# Designing a minibinder against BPI fold-containing family B member 3-like isoform X1

Target sequence, from Bifurcata, possibly a single domain: MTGSGSANLTKGAGKQFLTTDLSSVIPKISEKFSTPQPLVVKIRDSKFPLISMNSKSTMVQQALFTDVCTSGQTVLHLQANSIFKATLSVSDGKLFISLSQKSFDIVQASSSIGSSNAQKLHDWINSIYTHSYLPAMNGMLSRGITLPSILNDKWIKVNIALFQVLQGHRRMA

Starting binder sequence: MSKREKKLKKLRKLLEKELKKIAERDNVEIGDPIIEYENGKLYVPIFYDYKDEGLPANVEFIFEVPEEEMLKD

Structure prediction before any mutation:
Amino acid sequence: MTGSGSANLTKGAGKQFLTTDLSSVIPKISEKFSTPQPLVVKIRDSKFPLISMNSKSTMVQQALFTDVCTSGQTVLHLQANSIFKATLSVSDGKLFISLSQKSFDIVQASSSIGSSNAQKLHDWINSIYTHSYLPAMNGMLSRGITLPSILNDKWIKVNIALFQVLQGHRRMA
Amino acid sequence: MSKREKKLKKLRKLLEKELKKIAERDNVEIGDPIIEYENGKLYVPIFYDYKDEGLPANVEFIFEVPEEEMLKD
């Protein structure tokens, strides 16, 4: 309900992340955990997504926090900025949104279990966003957002499926 | 109350009524709508929160509405 949410992610198909998945990213993880342990990858949205709509393209900017945890211990904290491209369509009074990855940048990262390889960390987290987080978001968006018909009926001269929302502009009270 | 303010109030009430129907039908929480008119533009941000499936969405509609259209009966 509020402006933040979190999600625990999996590899898909019921598979879980393991500490061995991080061994090339944070080599010392195998010294800390001699047997594979489950990892929980938790993504938190730090603010409302910014949606900019027009007839040509829509971009969604999110600041995301990611925690990677094992055995109740957080082993990796990071903050990322992700920009998704939105493809919009209107059908039967519903707005359908489909997101694809446009850019992904890690802003800050820290590890409690040793230094990480920055490029391998970027690639690993980006893969999780692309293959786990984004499909989960698209799954939720696929039901469609029912648009109020009264706005359309009342303002027939502005019967455009989408108005441009200025990026970063918010008028919520 | 100005003529514009009366029309915005009426529109808000009608929109609230429709949004309540949508919320029940689609099992989604929808915040109270905000409707503002400024610089020839009507701003209608609507906040949707899909329960148990967890992704809030904020959709803002912006219509260019000339003052004369806004004040029409």
């Amino acid at each position: 309900m509020t402006g933040s949410g979190s999600a625990n992610l999996t590899k898909g198909a019921g598979k879980q992340f393991l500490t061995t998945d991080l061994s090339s990213v944070i080599p010392k993880i195998s010294e800390k955990f001699s047997t594979p342990q489950p990892l929980v990858v938790k993504i938190r949205d730090s603010k409302f997504p910014l949606i900019s709509m027009n007839s040509k393209s829509t971009m969604v900017q999110q600041a995301l926090f990611t925690d990677v945890c094992t055995s109740g211990q957080t082993v990796l904290h990071l903050q990322a900025n992700s920009i998704f491209k939105a493809t919009l369509s209107v059908s039967d009074g519903k707005l359908f949104i489909s997101l694809s990855q446009k850019s992904f940048d890690i802003v800050q990262a820290s590890s409690s279990i040793g230094s990480s390889n920055a490029q391998k960390l970027h690639d690993w987290i980006n893969s999780i966003y692309t293959h786990s987080y984004l499909p989960a978001m698209n799954g939720m968006l696929s039901r469609g957002i029912t648009l109020p018909s009264i706005l359309n009926d009342k303002w027939i001269k502005v019967n455009i499926a989408l108005f441009q929302v200025l990026q970063g502009h918010r008028r919520m009270a | 109350m100005s003529k514009r303010e009366k029309k915005l109030k009426k529109l808000r009430k009608l929109l609230e009524k429709e949004l309540k129907k949508i919320a029940e039908r689609d099992n989604v929480e929808i915040g109270d709508p905000i409707i503002e008119y400024e610089n020839g533009k009507l701003y209608v941000p609507i906040f949707y929160d899909y329960k148990d499936e967890g992704l809030p969405a904020n959709v803002e509609f912006i219509f260019e509405v000339p003052e004369e259209e806004m004040l029409k009966d």

All structures and binding effects described here are computed predictions, not laboratory measurements.

## Glu18 to Leu, Asp26 to Leu

What happens when two acidic residues in the binder's first helix become leucines?

Result: The variant scores below the starting baseline and has no reliable binding pose. Glu18 hydrogen-bonds to target Ser149 and the backbone of Ser149 and Ile150, and Asp26 to target Thr146. Leucine side chains cannot form such bonds, which may explain the loss.

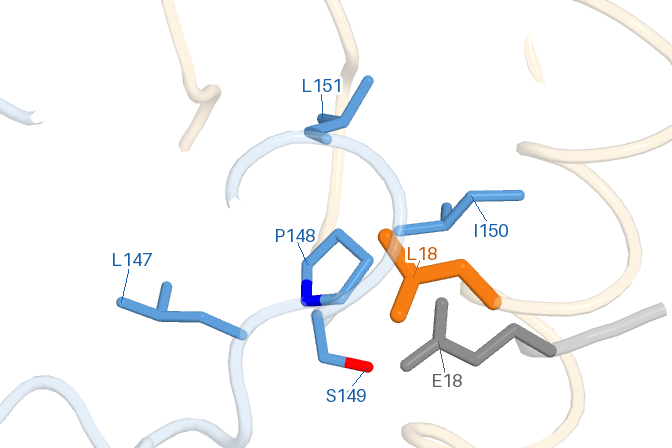
Glu18 to Leu overlaid on the baseline pose near target Ser149 and Ile150, with the old side chain gray, the new one orange and the target blue. Throughout, dashed lines are the polar contacts of just the one model drawn; some don't hold up in repeat predictions, and the text doesn't count them.

## Leu15 to Trp, Glu29 to Gln, Phe47 to Leu, Tyr48 to Met

How does the binder respond to changes across helix 1, a loop and strand 2?

Result: They are predicted to be severely damaging, leaving no dependable pose. In the baseline, Leu15 rests against target Pro148, Ile150 and Leu151, Phe47 against Met172, and Tyr48 against Ile145 while bonding to the Thr146 backbone. Glu29 has no stable contact. Several contacts are altered at once, so the cause is unclear.

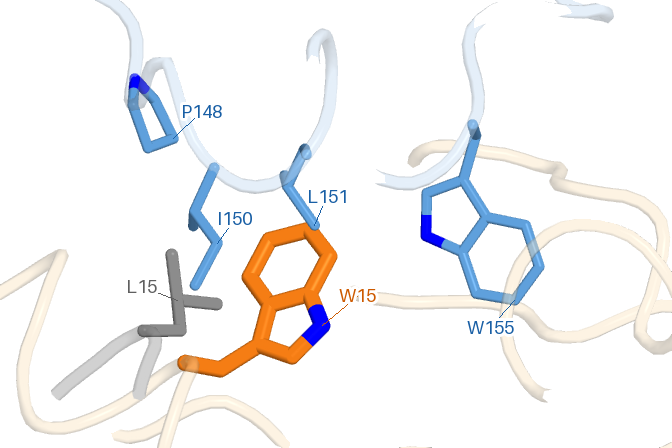
Leu15 to Trp overlaid on the baseline pose near target Pro148, Ile150 and Leu151.

## Pro56 to Gln

What does replacing a proline in strand 3 do?

Result: This change scores above the baseline and is carried forward. Pro56 makes no lasting contact, whereas Gln56 forms a backbone hydrogen bond with target Phe163 and lies against Phe163 and Val165. Proline lacks a backbone NH, so removing it probably helps the strand pair with the target.

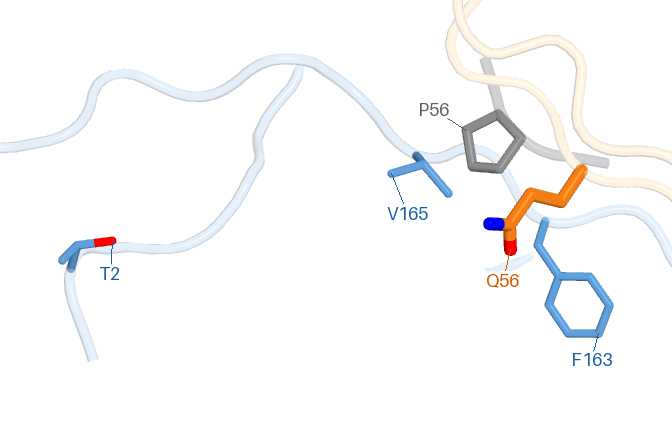
Pro56 to Gln beside target Phe163 and Val165.

## Tyr50 to Gln, Asp52 to Tyr, Gln56 to Val

What follows from changing strand 2, the next loop and strand 3 together?

Result: The combination is predicted to be damaging. Binder Tyr50's packing and Asp52's salt bridge with target Arg143 dwindle to glancing contacts. The pose shifts, and the backbone bonds from binder positions 54 and 56 to target Val165 and Phe163 disappear.

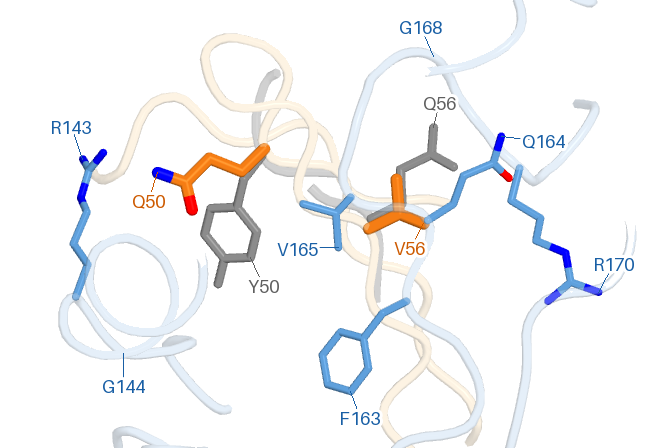
Gln56 to Val and Tyr50 to Gln, with target Arg143, Phe163 and Val165.

## Leu15 to Trp, Tyr50 to Met, Glu53 to Phe, Ala57 to Leu

How do four hydrophobic replacements along the interface fare?

Result: The variant scores far below the baseline. Trp15 keeps leucine's contacts, while Met50, Phe53 and Leu57 meet target Leu141, Met140 and Leu162. However, Glu53's salt bridge to target Arg143 is gone, and the shifted pose breaks Glu18's bonds to target Ser149. The new packing apparently cannot make up for these losses.

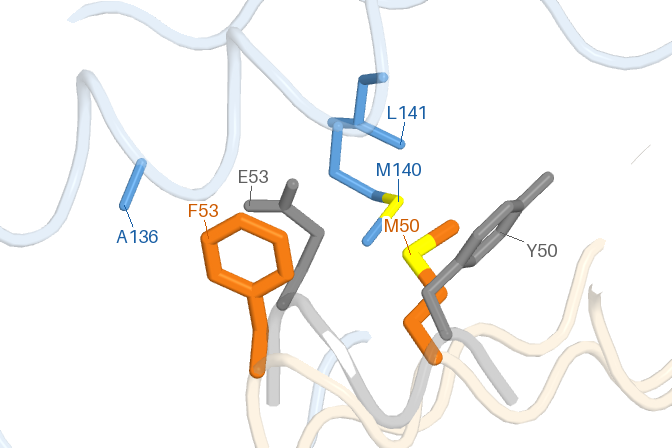
Glu53 to Phe and Tyr50 to Met near target Met140 and Leu141, with the old binder overlaid on the new pose.

## Glu18 to Gln, Asn58 to His

What about polar replacements in helix 1 and strand 3?

Result: The pair is predicted to be tolerated, scoring about level, and is not kept. Gln18 retains the bonds to target Ser149 and adds one to the Ile150 backbone, suggesting that hydrogen bonding matters more here than charge. His58 preserves the backbone bond to target Ala161 and also contacts Phe163.

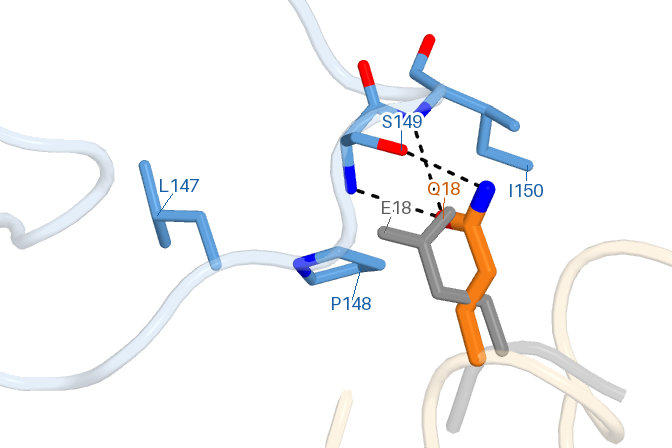
Glu18 to Gln beside target Ser149 and Ile150.

## Leu14 to Glu

What does a negative charge do at this helix 1 position?

Result: The variant scores about even, and the baseline stays. Leu14 only grazes target Ile150 and Glu14 has no persistent contact, so the position seems peripheral.

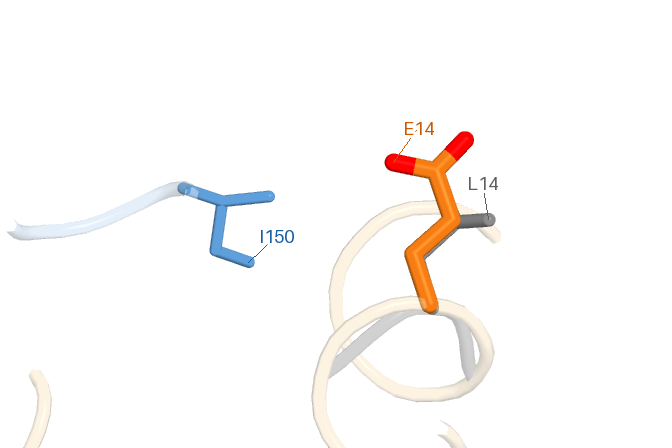
Leu14 to Glu near target Ile150.

## Asn58 to Leu, Phe63 to Gln

What happens when strand 3 gains one hydrophobic side chain and loses another?

Result: Predicted to be advantageous, this pair enters the baseline. Phe63 touches target Leu151, Lys154 and Trp155, while Gln63 keeps only Lys154. The strand pairing also slides: binder positions 54, 56 and 58 now bond to target Phe163, Ala161 and Asn159, instead of Val165, Phe163 and Ala161. This alignment may fit better, though neither change can be credited alone.

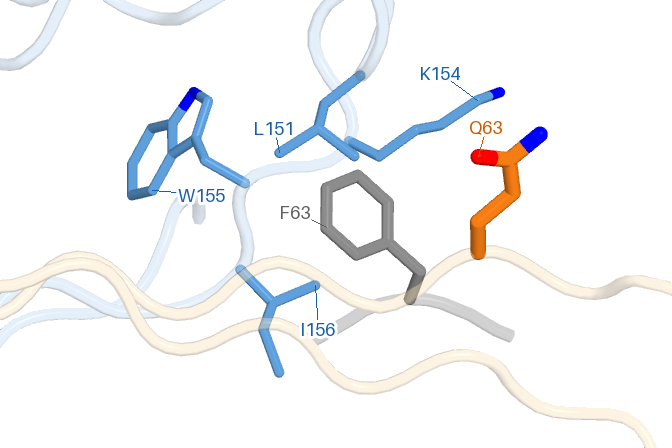
Phe63 to Gln with target Leu151, Lys154 and Trp155.

## Tyr50 to Leu, Phe61 to Ile, Ile62 to Val

How do smaller hydrophobic residues in strands 2 and 3 perform?

Result: They score below the baseline. Leu50 contacts target Ile145, but Ile61 retains only target Pro148 and Trp155, losing phenylalanine's reach to Leu147, Leu151 and Lys154. As the pose moves, position 62 switches its backbone pairing from target Lys154 to Ile156 and Lys157. Reduced hydrophobic packing plausibly contributes.

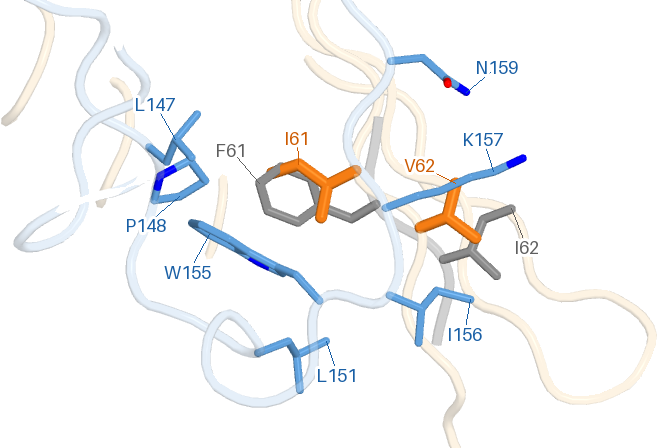
Phe61 to Ile and Ile62 to Val, with target Leu147, Trp155 and Ile156.

## Leu19 to Ala, Ile46 to Leu, Leu58 to Asn, Glu60 to Arg

What comes of changing helix 1 and strands 2 and 3 at once?

Result: The variant scores above the baseline and replaces it. Ala19 loses contact with target Pro148, which Leu46 touches as isoleucine did. Positions 58 and 60 keep their backbone bonds, although Arg60 drops a hydrogen bond to target Asn159 and leans on Ile156 instead of Lys157. These contacts do not explain the gain.

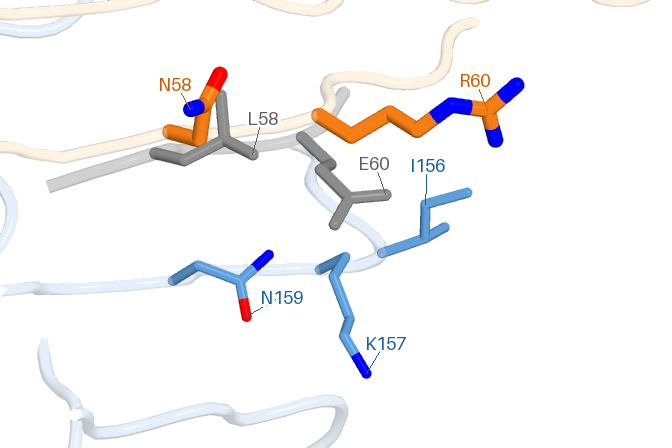
Glu60 to Arg and Leu58 to Asn, with target Ile156, Lys157 and Asn159.

## Leu14 to Tyr, Leu55 to Val, Arg60 to Met

What is the effect of an aromatic residue in helix 1 alongside two changes in strand 3?

Result: The prediction is strongly damaging. Tyr14 settles against target Ile150, but the shorter Val55 keeps only target Met140, losing Leu141 and Leu162. Met60 loses the backbone bonds to target Ile156 and Lys157, and binder Gly54 and Ile62 lose theirs too, suggesting that the strand comes unpaired.

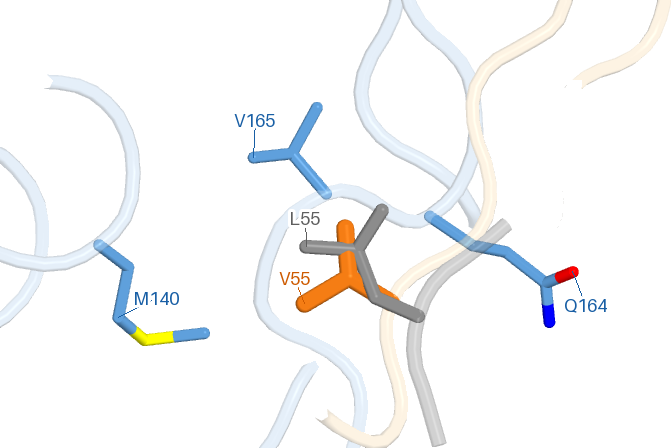
Leu55 to Val near target Met140, with the old binder overlaid on the new pose.

## Glu18 to Asn, Tyr50 to Gly, Arg60 to Lys

What if helix 1, strand 2 and strand 3 each receive a smaller residue?

Result: The design scores far below the baseline, with no trustworthy pose. Asn18 may be too short to bond with target Ser149, and Gly50 has no side chain to lay against target Arg143. Lys60 keeps the positive charge beside target Ile156, but its own effect is unknown.

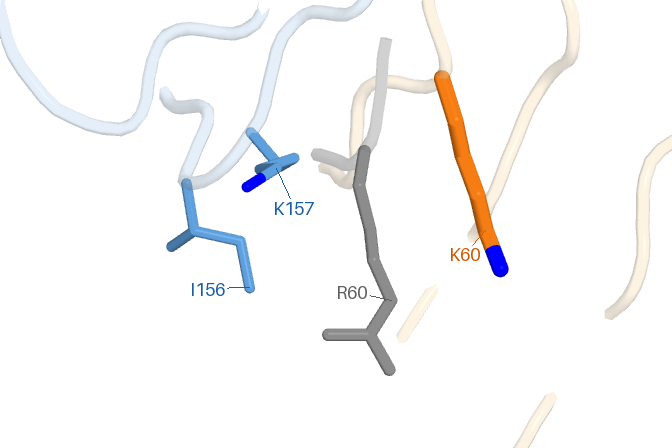
Arg60 to Lys overlaid on the baseline pose near target Ile156 and Lys157.

## Leu14 to Ala, Phe61 to Asp, Ile62 to Pro

How does trimming helix 1 combine with a charge and a proline in strand 3?

Result: The set is predicted to be highly damaging, and no convincing pose emerges. Leu14 has little contact to lose. Asp61 would put a charge where phenylalanine meets target Leu147, Pro148 and Leu151, and Pro62 probably disrupts backbone pairing with target Lys154.

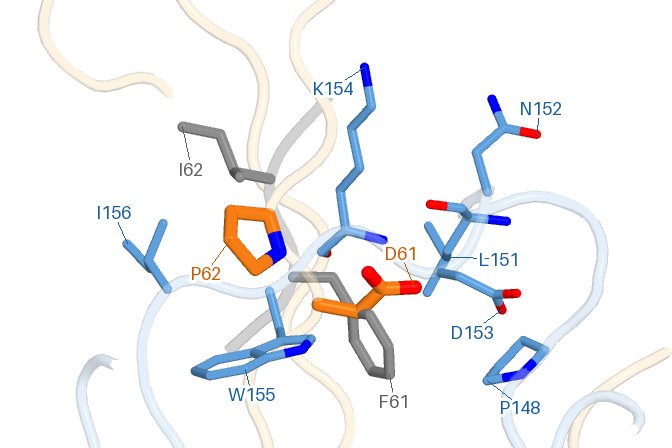
Phe61 to Asp and Ile62 to Pro overlaid on the baseline pose near target Leu151, Lys154 and Ile156.

## Leu14 to Arg, Tyr50 to Met, Glu53 to Lys

What do positive charges in helix 1 and a loop do, together with methionine in strand 2?

Result: This variant scores far below the baseline. Arg14 contacts target Ile150, but Met50 loses tyrosine's contact with target Arg143. Lys53 replaces a salt bridge to that arginine with a like charge, which probably repels it. The pose shifts, and binder Gly54 and Gln56 lose their backbone bonds.

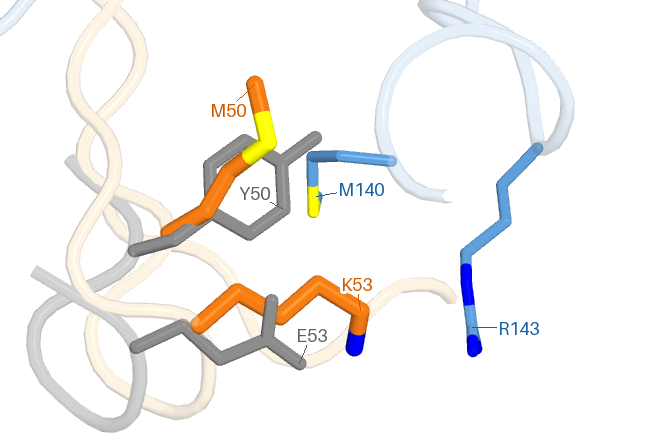
Glu53 to Lys and Tyr50 to Met near target Met140 and Arg143, with the old binder overlaid on the new pose.

## Ala19 to Leu, Pro45 to Ala, Arg60 to Glu

What happens when two original residues return and strand 2 loses a proline?

Result: The changes are predicted to be advantageous and are kept. Leu19 regains target Pro148, and Glu60 keeps its backbone bonds while lying against target Lys157, a suitable charge partner. Position 45 has no stable target contact either way, so any benefit there is probably indirect.

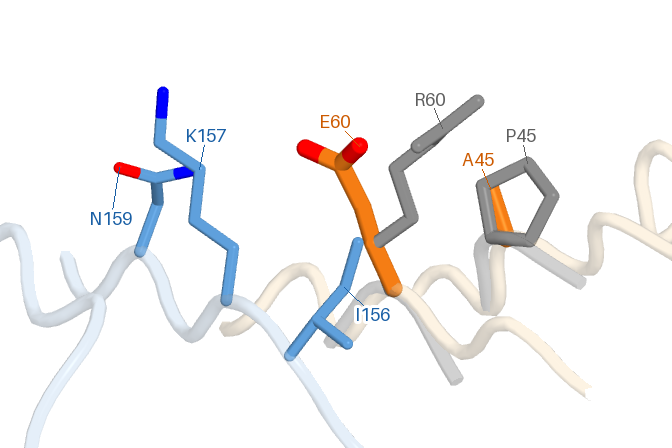
Arg60 to Glu and Pro45 to Ala, with target Ile156, Lys157 and Asn159.

## Pro45 to Ala, Ile46 to Leu, Pro56 to Gln, Phe63 to Gln

These net changes give the best design overall, which scores far above the start and has a confidently predicted interface.

Final sequence: MSKREKKLKKLRKLLEKELKKIAERDNVEIGDPIIEYENGKLYVALFYDYKDEGLQANVEFIQEVPEEEMLKD

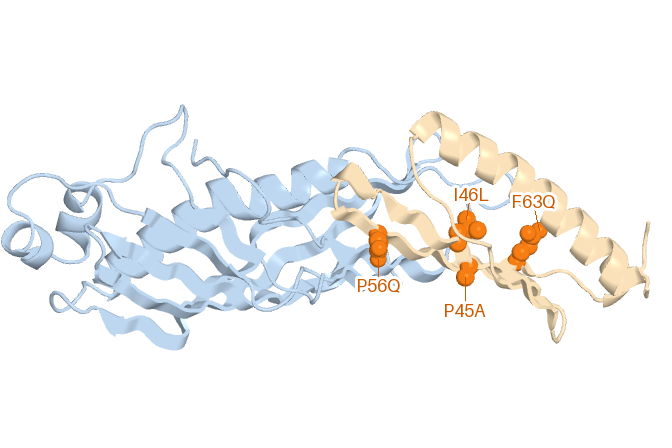
The final complex, with the target pale blue, the binder pale orange and the side chains that differ from the start as orange spheres.

## What does this target want from a binder?

The predictions favor a binder strand, positions 54 to 62, that pairs backbone to backbone with target Lys154 through Phe163. Gln56 in place of proline is the only gain traced to a single change.

They also favor hydrophobic cover. Binder Leu15, Leu19, Val44 and Leu46 meet the target's Pro148 to Leu151 loop, Leu55 reaches target Leu141 and Leu162, and Val59 and the aromatic Phe61 meet target Leu147.

The preferred polar contacts are Glu or Gln at binder position 18 for target Ser149, Asp26 and Tyr48 for target Thr146, and Tyr50 with an acidic residue at 53 for target Arg143.

Judging largely from combined changes, the predictions argue against proline in the pairing strand, smaller residues at 55 or 61, replacing Tyr50, hydrophobic residues at the polar contacts, and positive charge facing target Arg143.